User: The target is HpaR, the homoprotocatechuate degradation operon regulator from Bordetella genomosp. 13.

Target sequence: MREGLRAFSRSLPMTLLRAREAVMGRFRVILRDHGLTEQQWRVLRALNASSEPMRASELSDRTFISMPSLSRLLKTLEARGAIERAAHQDDLRVAQLSISKGGKDLVAIVGPLTEDTYGEITALVGAEELEQLQRLLNHVTASLGLPR

Starting nanobody: QVQLVESGGGLVQAGGSLRLSCAVSGRIFSVAILGWFRQAPGKEREFVATIRGLSGSTLYADSVKGRFTISRDTAKNMVFLQMNSLKIEDTALYYCAVNPRFLADEVDPASEFKYWGQGTQVTVSS

The two are predicted to dock like this:
Amino acid sequence: MREGLRAFSRSLPMTLLRAREAVMGRFRVILRDHGLTEQQWRVLRALNASSEPMRASELSDRTFISMPSLSRLLKTLEARGAIERAAHQDDLRVAQLSISKGGKDLVAIVGPLTEDTYGEITALVGAEELEQLQRLLNHVTASLGLPR
Amino acid sequence: QVQLVESGGGLVQAGGSLRLSCAVSGRIFSVAILGWFRQAPGKEREFVATIRGLSGSTLYADSVKGRFTISRDTAKNMVFLQMNSLKIEDTALYYCAVNPRFLADEVDPASEFKYWGQGTQVTVSS
């Protein structure tokens, strides 16, 4: 035990991944039906929650999307009219990103469907169990810190 | 559910004009991809025109470019097809359709459209 690897079933990163996949698998049905990827949805959710325009680097940090992947995502979202790009007030070379009116409408349609999915997950797992899980996950994050 | 109701079909002489309308139920109208397709007897359903709800960008089949215009009235949840310089080969049953996959890259295959109207007949005579 001490001299070898723990069992694969006891790998914490794999346990977290399996739990994430079980949860996200239910949301992916909604997203696929609307032609959205998980990463596109994360970007739209992050921008929709923000009262201020956001730099791409800040968005990358908040969404856990690499800058190369985010750059491609932002081009698509902008071309489709879901987000807007503007020059930074203090530096015209720095672009700032915000959700467009169309992007807000998109979130208003998909968001309630994702909330229904949360209700289904809660019914299957249990409200007390999910609350405890949230507390434990927050504790793990606070204890270990987030990478940059 | 999304409901679509087409209107405005009819008989028209070659070289004439006709405007098709489609009422689309629901909030999806403002963000979805909206399209017109047509099917002549004995032929496959073919793409005519689409408009993206989010951006307003349009795409047309080569056979109708310059003659047909897709447009929308978001306040009335209506999509239109203005058909000018009509030809006998434009005779078909015209369908309104909705693709709920808002950010789809390509929007012209009929297989991408989930919701369809009943169709309205357009007949072009010589």
């Amino acid at each position: 035990m001490r001299e070898g690897l723990r069992a694969f079933s006891r790998s914490l990163p794999m346990t977290l991944l399996r739990a994430r996949e079980a949860v996200m698998g239910r949301f992916r049905v909604i997203l696929r039906d609307h032609g959205l990827t998980e990463q596109q949805w994360r970007v739209l959710r992050a921008l929709n929650a923000s009262s201020e325009p956001m730099r791409a680097s800040e968005l990358s940090d908040r969404t856990f999307i690499s800058m190369p992947s985010l750059s491609r995502l932002l081009k698509t979202l902008e071309a489709r009219g879901a987000i807007e790009r503007a020059a930074h007030q203090d530096d015209l070379r720095v672009a700032q990103l915000s959700i467009s009116k169309g992007g807000k409408d998109l979130v208003a349609i998909v968001g309630p469907l994702t909330e229904d999915t949360y209700g289904e997950i809660t019914a299957l797992v249990g409200a007390e169990e999910l609350e405890q899980l949230q507390r434990l996950l927050n504790h793990v994050t606070a204890s270990l810190g987030l990478p940059r | 559910q999304v409901q679509l109701v087409e209107s405005g079909g009819g008989l028209v002489q070659a070289g004439g004009s006709l405007r098709l309308s489609c009422a689309v139920s629901g909030r999806i109208f403002s963000v979805a991809i909206l399209g017109w397709f047509r099917q002549a007897p004995g032929k496959e359903r073919e793409f005519v025109a689409t408009i993206r709800g989010l951006s307003g960008s349009t795409l047309y089949a080569d056979s109708v470019k310059g003659r047909f215009t897709i447009s929308r009235d978001t306040a009335k949840n209506m999509v239109f097809l203005q058909m000018n310089s009509l030809k006998i080969e434009d005779t078909a049953l015209y369908y309104c359709a909705v693709n709920p996959r808002f950010l789809a890259d390509e929007v012209d295959p009929a297989s991408e459209f989930k919701y369809w109207g009943q169709g309205t007949q357009v007949t072009v005579s010589s």

Expert: All structures and binding effects here are computed, not measured.

User: Numbering each chain sequentially, how does the nanobody edit R101P stack up against the starting design?

Expert: Far behind it in predicted binding. Arg101, in CDR3, rests against the target's His34 and Gly35, whereas the proline variant has no reliable pose. Proline removes the long side chain and restricts the backbone, and either could unsettle the loop. The starting design remains the incumbent.

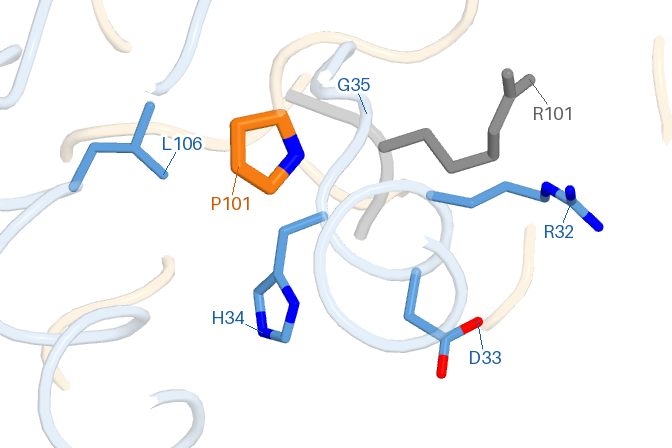
R101P near target Asp33, His34 and Gly35, with the old side chain gray, the new one orange and target residues blue. Dashes in these pictures mark polar contacts in a single prediction; only those that persist from model to model count as bonds in the text.

User: What's the verdict on R27M?

Expert: Unfavourable, with much weaker predicted binding. Arg27 in CDR1 lies against the target's Ile109. Methionine might seem a natural partner for isoleucine, yet no convincing complex emerges. Arginine's charge or reach may matter, though this contact alone doesn't explain the loss.

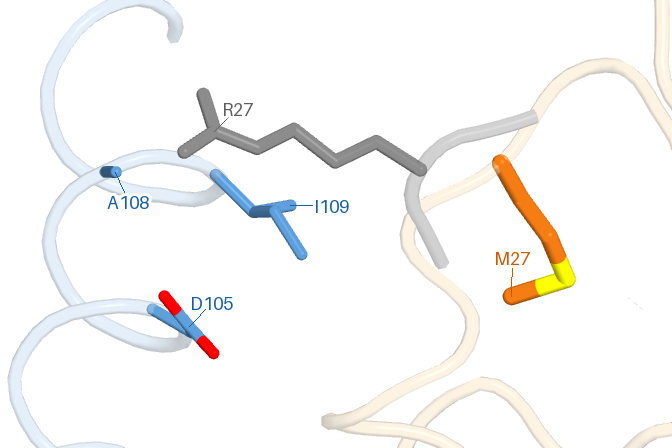
R27M laid onto the earlier design's pose, near target Asp105, Ala108 and Ile109.

User: Could you say whether R101A is a favourable change?

Expert: No, it is predicted to be unfavourable. Alanine only grazes the target's Asp33, His34 and Gly35, probably being too short to replace arginine's packing. The binder's Ser55 picks up contact with target Arg80, but that doesn't compensate.

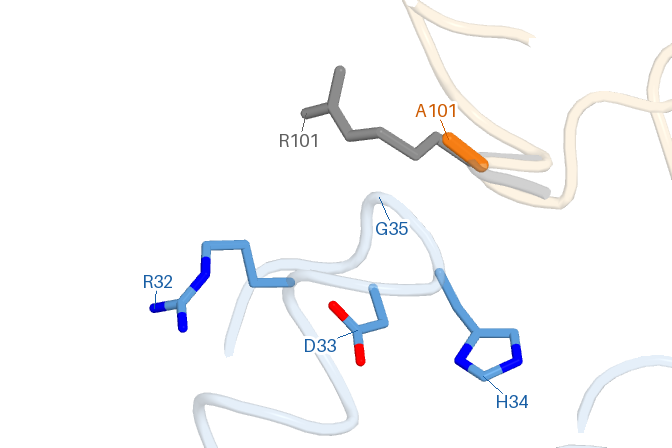
R101A beside target Asp33, His34 and Gly35.

User: What's the likely effect of R101Y?

Expert: Likely a large loss in binding. Arginine's contact with target His34 and Gly35 gives way to an uncertain pose, so bulk alone isn't enough. With proline, alanine and tyrosine all behind, this position seems to prefer a long, flexible or positively charged side chain.

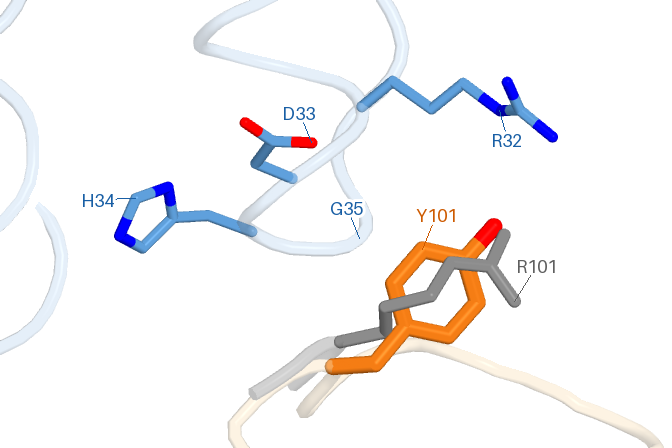
R101Y beside target Asp33, His34 and Gly35.

User: If L103W went into the binder, would the complex be more or less stable?

Expert: Much less stable, by prediction. Leu103 in CDR3 nestles against the target's Leu36 and Arg80, with a backbone hydrogen bond to the latter. With tryptophan, the binder finds no dependable placement, perhaps because the double ring is too large for that space.

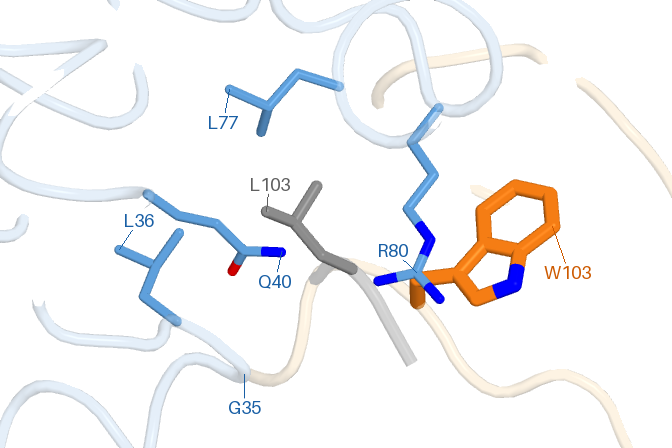
L103W among target Leu36, Gln40, Leu77 and Arg80.

User: How does the F102N variant stack up against the incumbent?

Expert: Far behind it in modelled binding. Phe102 in CDR3 sits against the target's His34, Leu106 and Ile109, and its backbone hydrogen-bonds to that of His34. Asparagine leaves the pose unresolved. It could in principle keep the backbone bond, so the likelier problem is a small polar group replacing a ring on a largely hydrophobic patch.

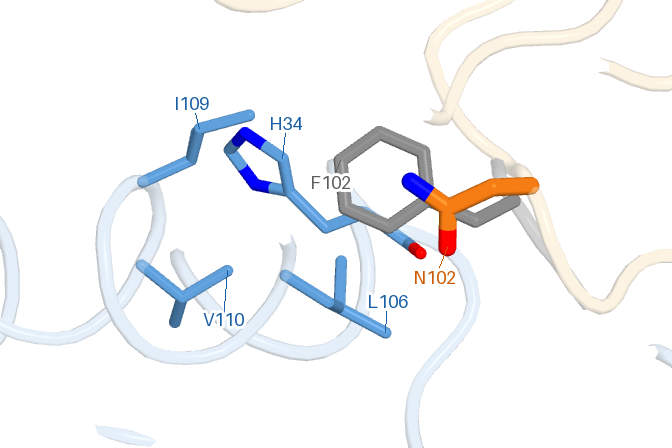
F102N with target His34, Leu106, Ile109 and Val110.

User: What's the verdict on L54F?

Expert: Unfavourable, with far weaker binding expected. Leu54 in CDR2 lies on the target's Gly102, and the phenylalanine variant has no trustworthy pose. Glycine lets a neighbour come right up to the backbone, and a rigid ring may not fit that close approach.

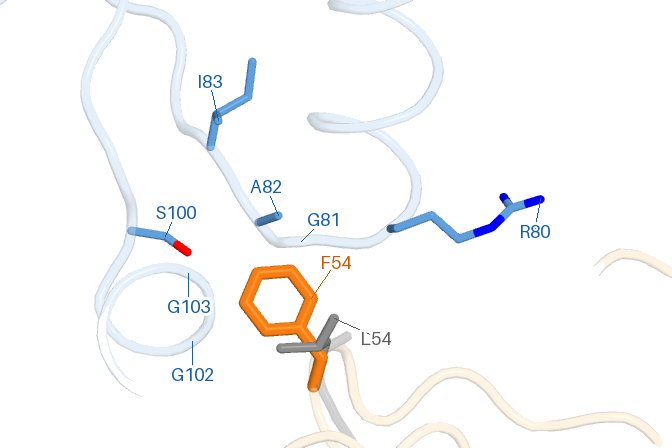
L54F laid onto the earlier design's pose, near target Gly81, Gly102 and Gly103.

User: Is L103Y a favourable change?

Expert: No, it is predicted to be strongly unfavourable. Leucine's fit against target Leu36 and Arg80 is again replaced by an uncertain pose. Two aromatics faring this poorly suggests a site with tight limits on size and shape.

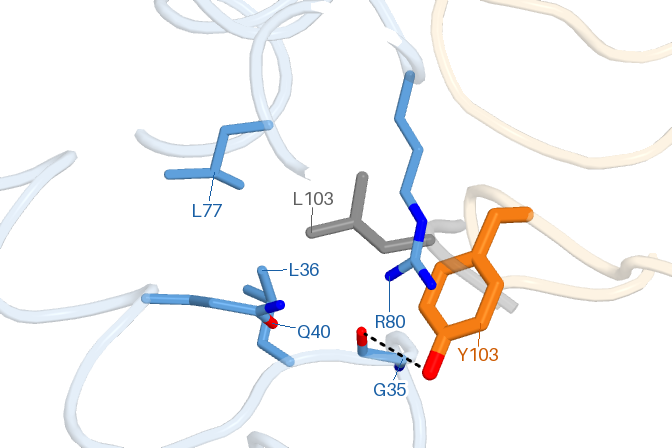
L103Y among target Leu36, Gln40, Leu77 and Arg80.

User: What's the likely effect of P109R?

Expert: Likely a gain in binding, so this variant becomes the incumbent. Neither proline nor arginine at this CDR3 position makes lasting contact with the target. The binder's Ser55 now meets target Arg80, but that also happens with R101A, so the contacts don't account for the gain. An indirect effect on the loop is possible.

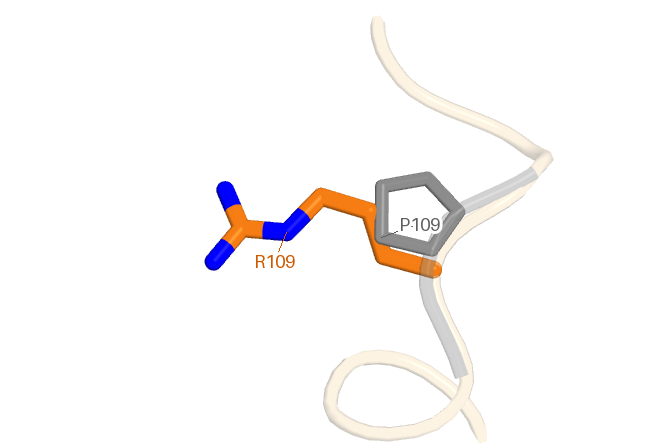
P109R, with no target residue close enough to be drawn.

User: If R52N and L54I went in together, would the complex be more or less stable?

Expert: Much less stable, in the prediction. In the incumbent's CDR2, Arg52 leans on target Arg80 despite their like charges, and Leu54 covers target Gly81 and Gly102. The variant has no credible pose. Asparagine removes the potential repulsion but shortens the reach, while isoleucine branches closer to the backbone. This step can't separate their effects.

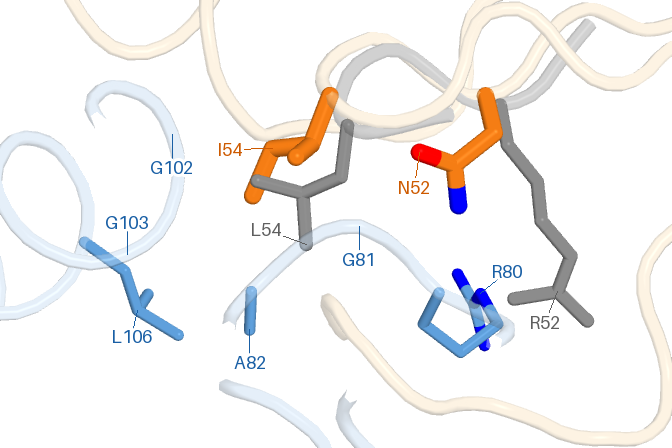
R52N and L54I near target Arg80, Gly81 and Gly102.

User: How does the P100I variant stack up against the incumbent?

Expert: Ahead of it in predicted binding, and it joins P109R in the new incumbent. Like proline, isoleucine only brushes the target's Asp33 and His34. The difference is further along CDR3, where Phe102 adds contact with target Val110, and Leu103 with target Gln40 and Leu106. Releasing proline's backbone constraint may let both settle deeper.

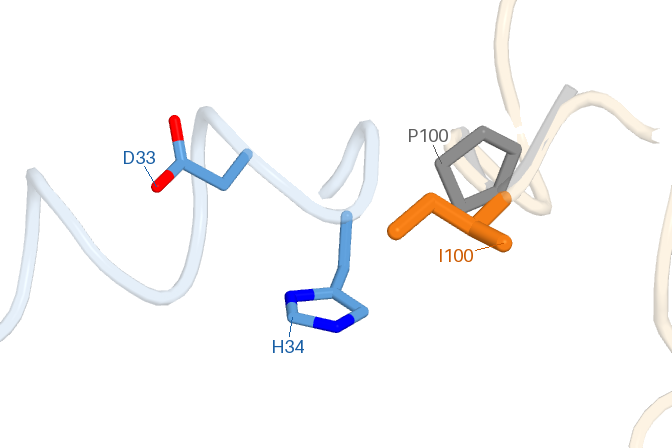
P100I beside target Asp33 and His34.

User: What's the verdict on D105W?

Expert: Unfavourable, with a large predicted drop in binding. The binder's Asp105, in CDR3, forms a salt bridge with target Arg80. Tryptophan still touches that arginine but offers no opposite charge. Phe102 also loses target Val110, and Leu103 loses target Leu106, suggesting that the salt bridge helps seat the whole loop.

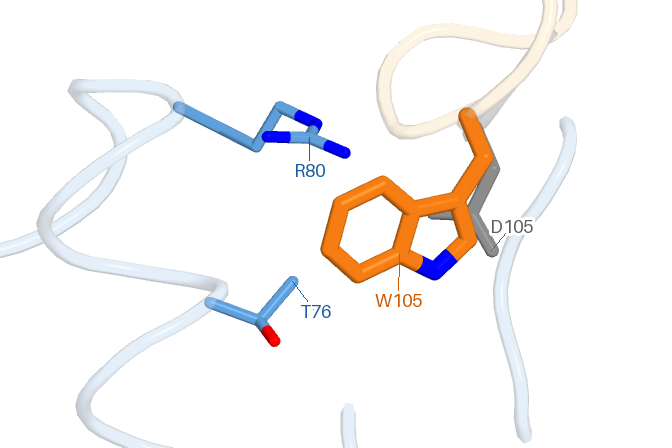
D105W near target Thr76 and Arg80.

User: Could you say whether L103I is favourable?

Expert: No, it is expected to weaken binding. Isoleucine keeps leucine's contacts with target Leu36, Gln40 and Arg80, and makes a backbone hydrogen bond to Arg80. However, it misses target Leu106, and Phe102 slips off target Val110. Since the two side chains are the same size, leucine's shape appears to matter too.

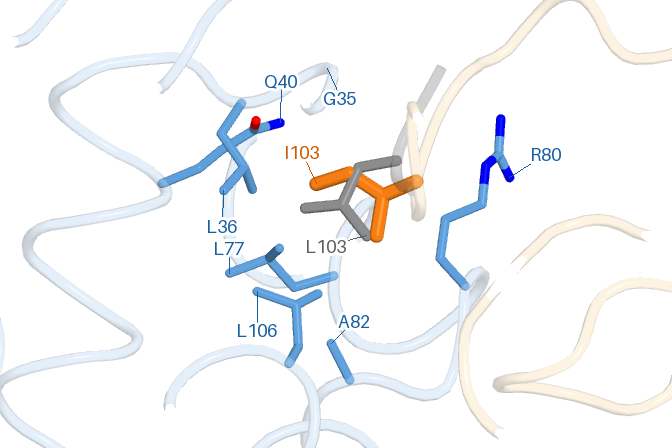
L103I among target Leu36, Gln40, Arg80 and Leu106.

User: What's the likely effect of S30H?

Expert: Likely no real change in binding, so the incumbent stays. Ser30 in CDR1 hydrogen-bonds to the target's Asp105, which histidine scarcely reaches. The binder's Ser55 also loses contact with target Arg80. Neither interaction seems to contribute much.

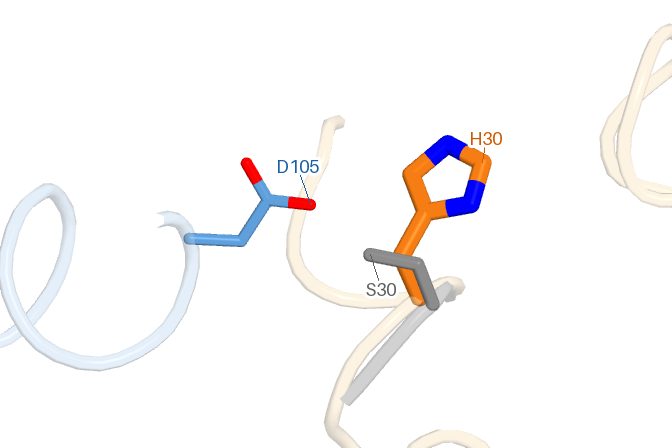
S30H beside target Asp105.

User: If S30H and N99S went in together, would the complex be more or less stable?

Expert: More stable, as modelled, and both edits enter the incumbent. His30 gives up serine's hydrogen bond to target Asp105, and CDR3 position 99 has no consistent target contact before or after. Nearby, the binder's Ile100 comes to rest on target His34 as Arg101 leaves it. Because S30H alone is neutral, the gain points to N99S, perhaps through a shift in the loop, though it may depend on the pairing.

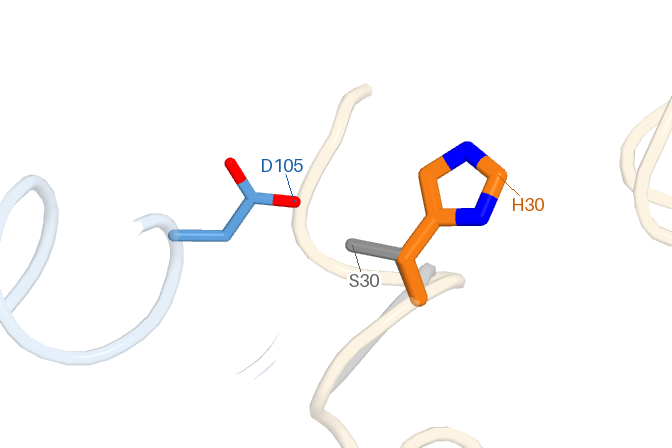
The S30H edit of this pair, with target Asp105.

User: How does a variant with R27H and S55R stack up against the incumbent?

Expert: Behind it in predicted binding, so neither edit is kept. His27 loses arginine's contact with target Ile109. In CDR2, Arg55 trades serine's contact with target Arg80 for one with Gly81 and a hydrogen bond to the Glu78 backbone.

Elsewhere, His30 touches and hydrogen-bonds to target Asp105, and Arg101 regains target His34. But Val31, Ile100 and Leu103 lose their contacts with target Asp105, His34 and Gln40, respectively. The extra hydrogen bonds apparently don't repay the lost packing, though neither edit can be blamed alone.

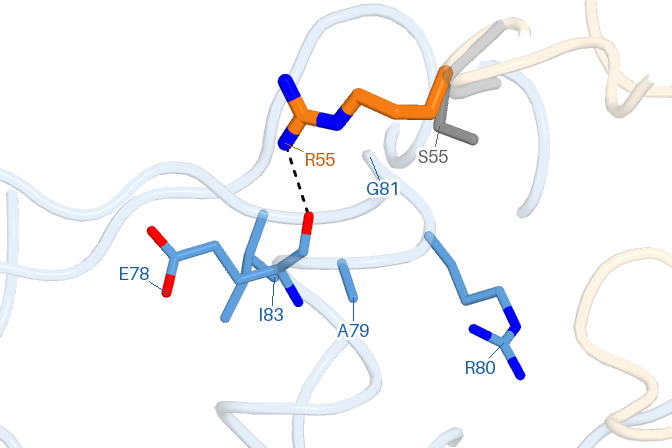
The S55R edit of this pair, near target Glu78, Arg80 and Gly81.

User: Which design comes out best, and what does this target want from a binder?

Expert: The best design carries S30H, N99S, P100I and P109R. Its modelled interface is confident, and its predicted binding is far better than the starting design's.

Final sequence: QVQLVESGGGLVQAGGSLRLSCAVSGRIFHVAILGWFRQAPGKEREFVATIRGLSGSTLYADSVKGRFTISRDTAKNMVFLQMNSLKIEDTALYYCAVSIRFLADEVDRASEFKYWGQGTQVTVSS

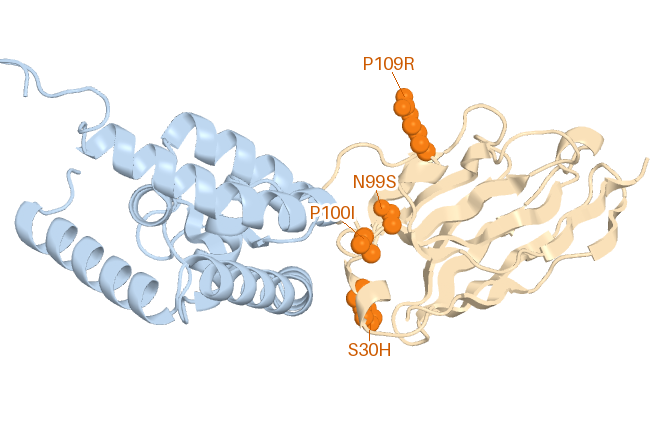
The whole final complex, with the target pale blue, the binder pale orange and side chains that differ from the start as orange spheres.

The predictions favour an interface centred on CDR3. Position 102 suits a hydrophobic ring, with phenylalanine covering target His34, Leu106, Ile109 and Val110. Position 103 suits leucine, fitted among target Leu36, Gln40, Arg80 and Leu106. The binder's Asp105 supplies a negative charge for target Arg80, and position 101 prefers a long arginine beside target Gly35.

Around that core, they favour keeping Arg27 on target Ile109 and Leu54 on target Gly81 and Gly102. The binder's Val31, against target Asp105 and Leu106, and its Arg52, against target Arg80, also remain, though neither is varied alone.

The changes to avoid are aromatics at binder positions 54 and 103, isoleucine at 103, a small polar residue at 102, loss of the salt bridge at 105, and the replacements tried for Arg27 and Arg101. The predicted gains come from CDR3 positions with little direct contact: isoleucine for proline at 100, arginine for proline at 109, and probably serine at 99. The predictions thus favour preserving the main contact residues while adjusting the loop that presents them.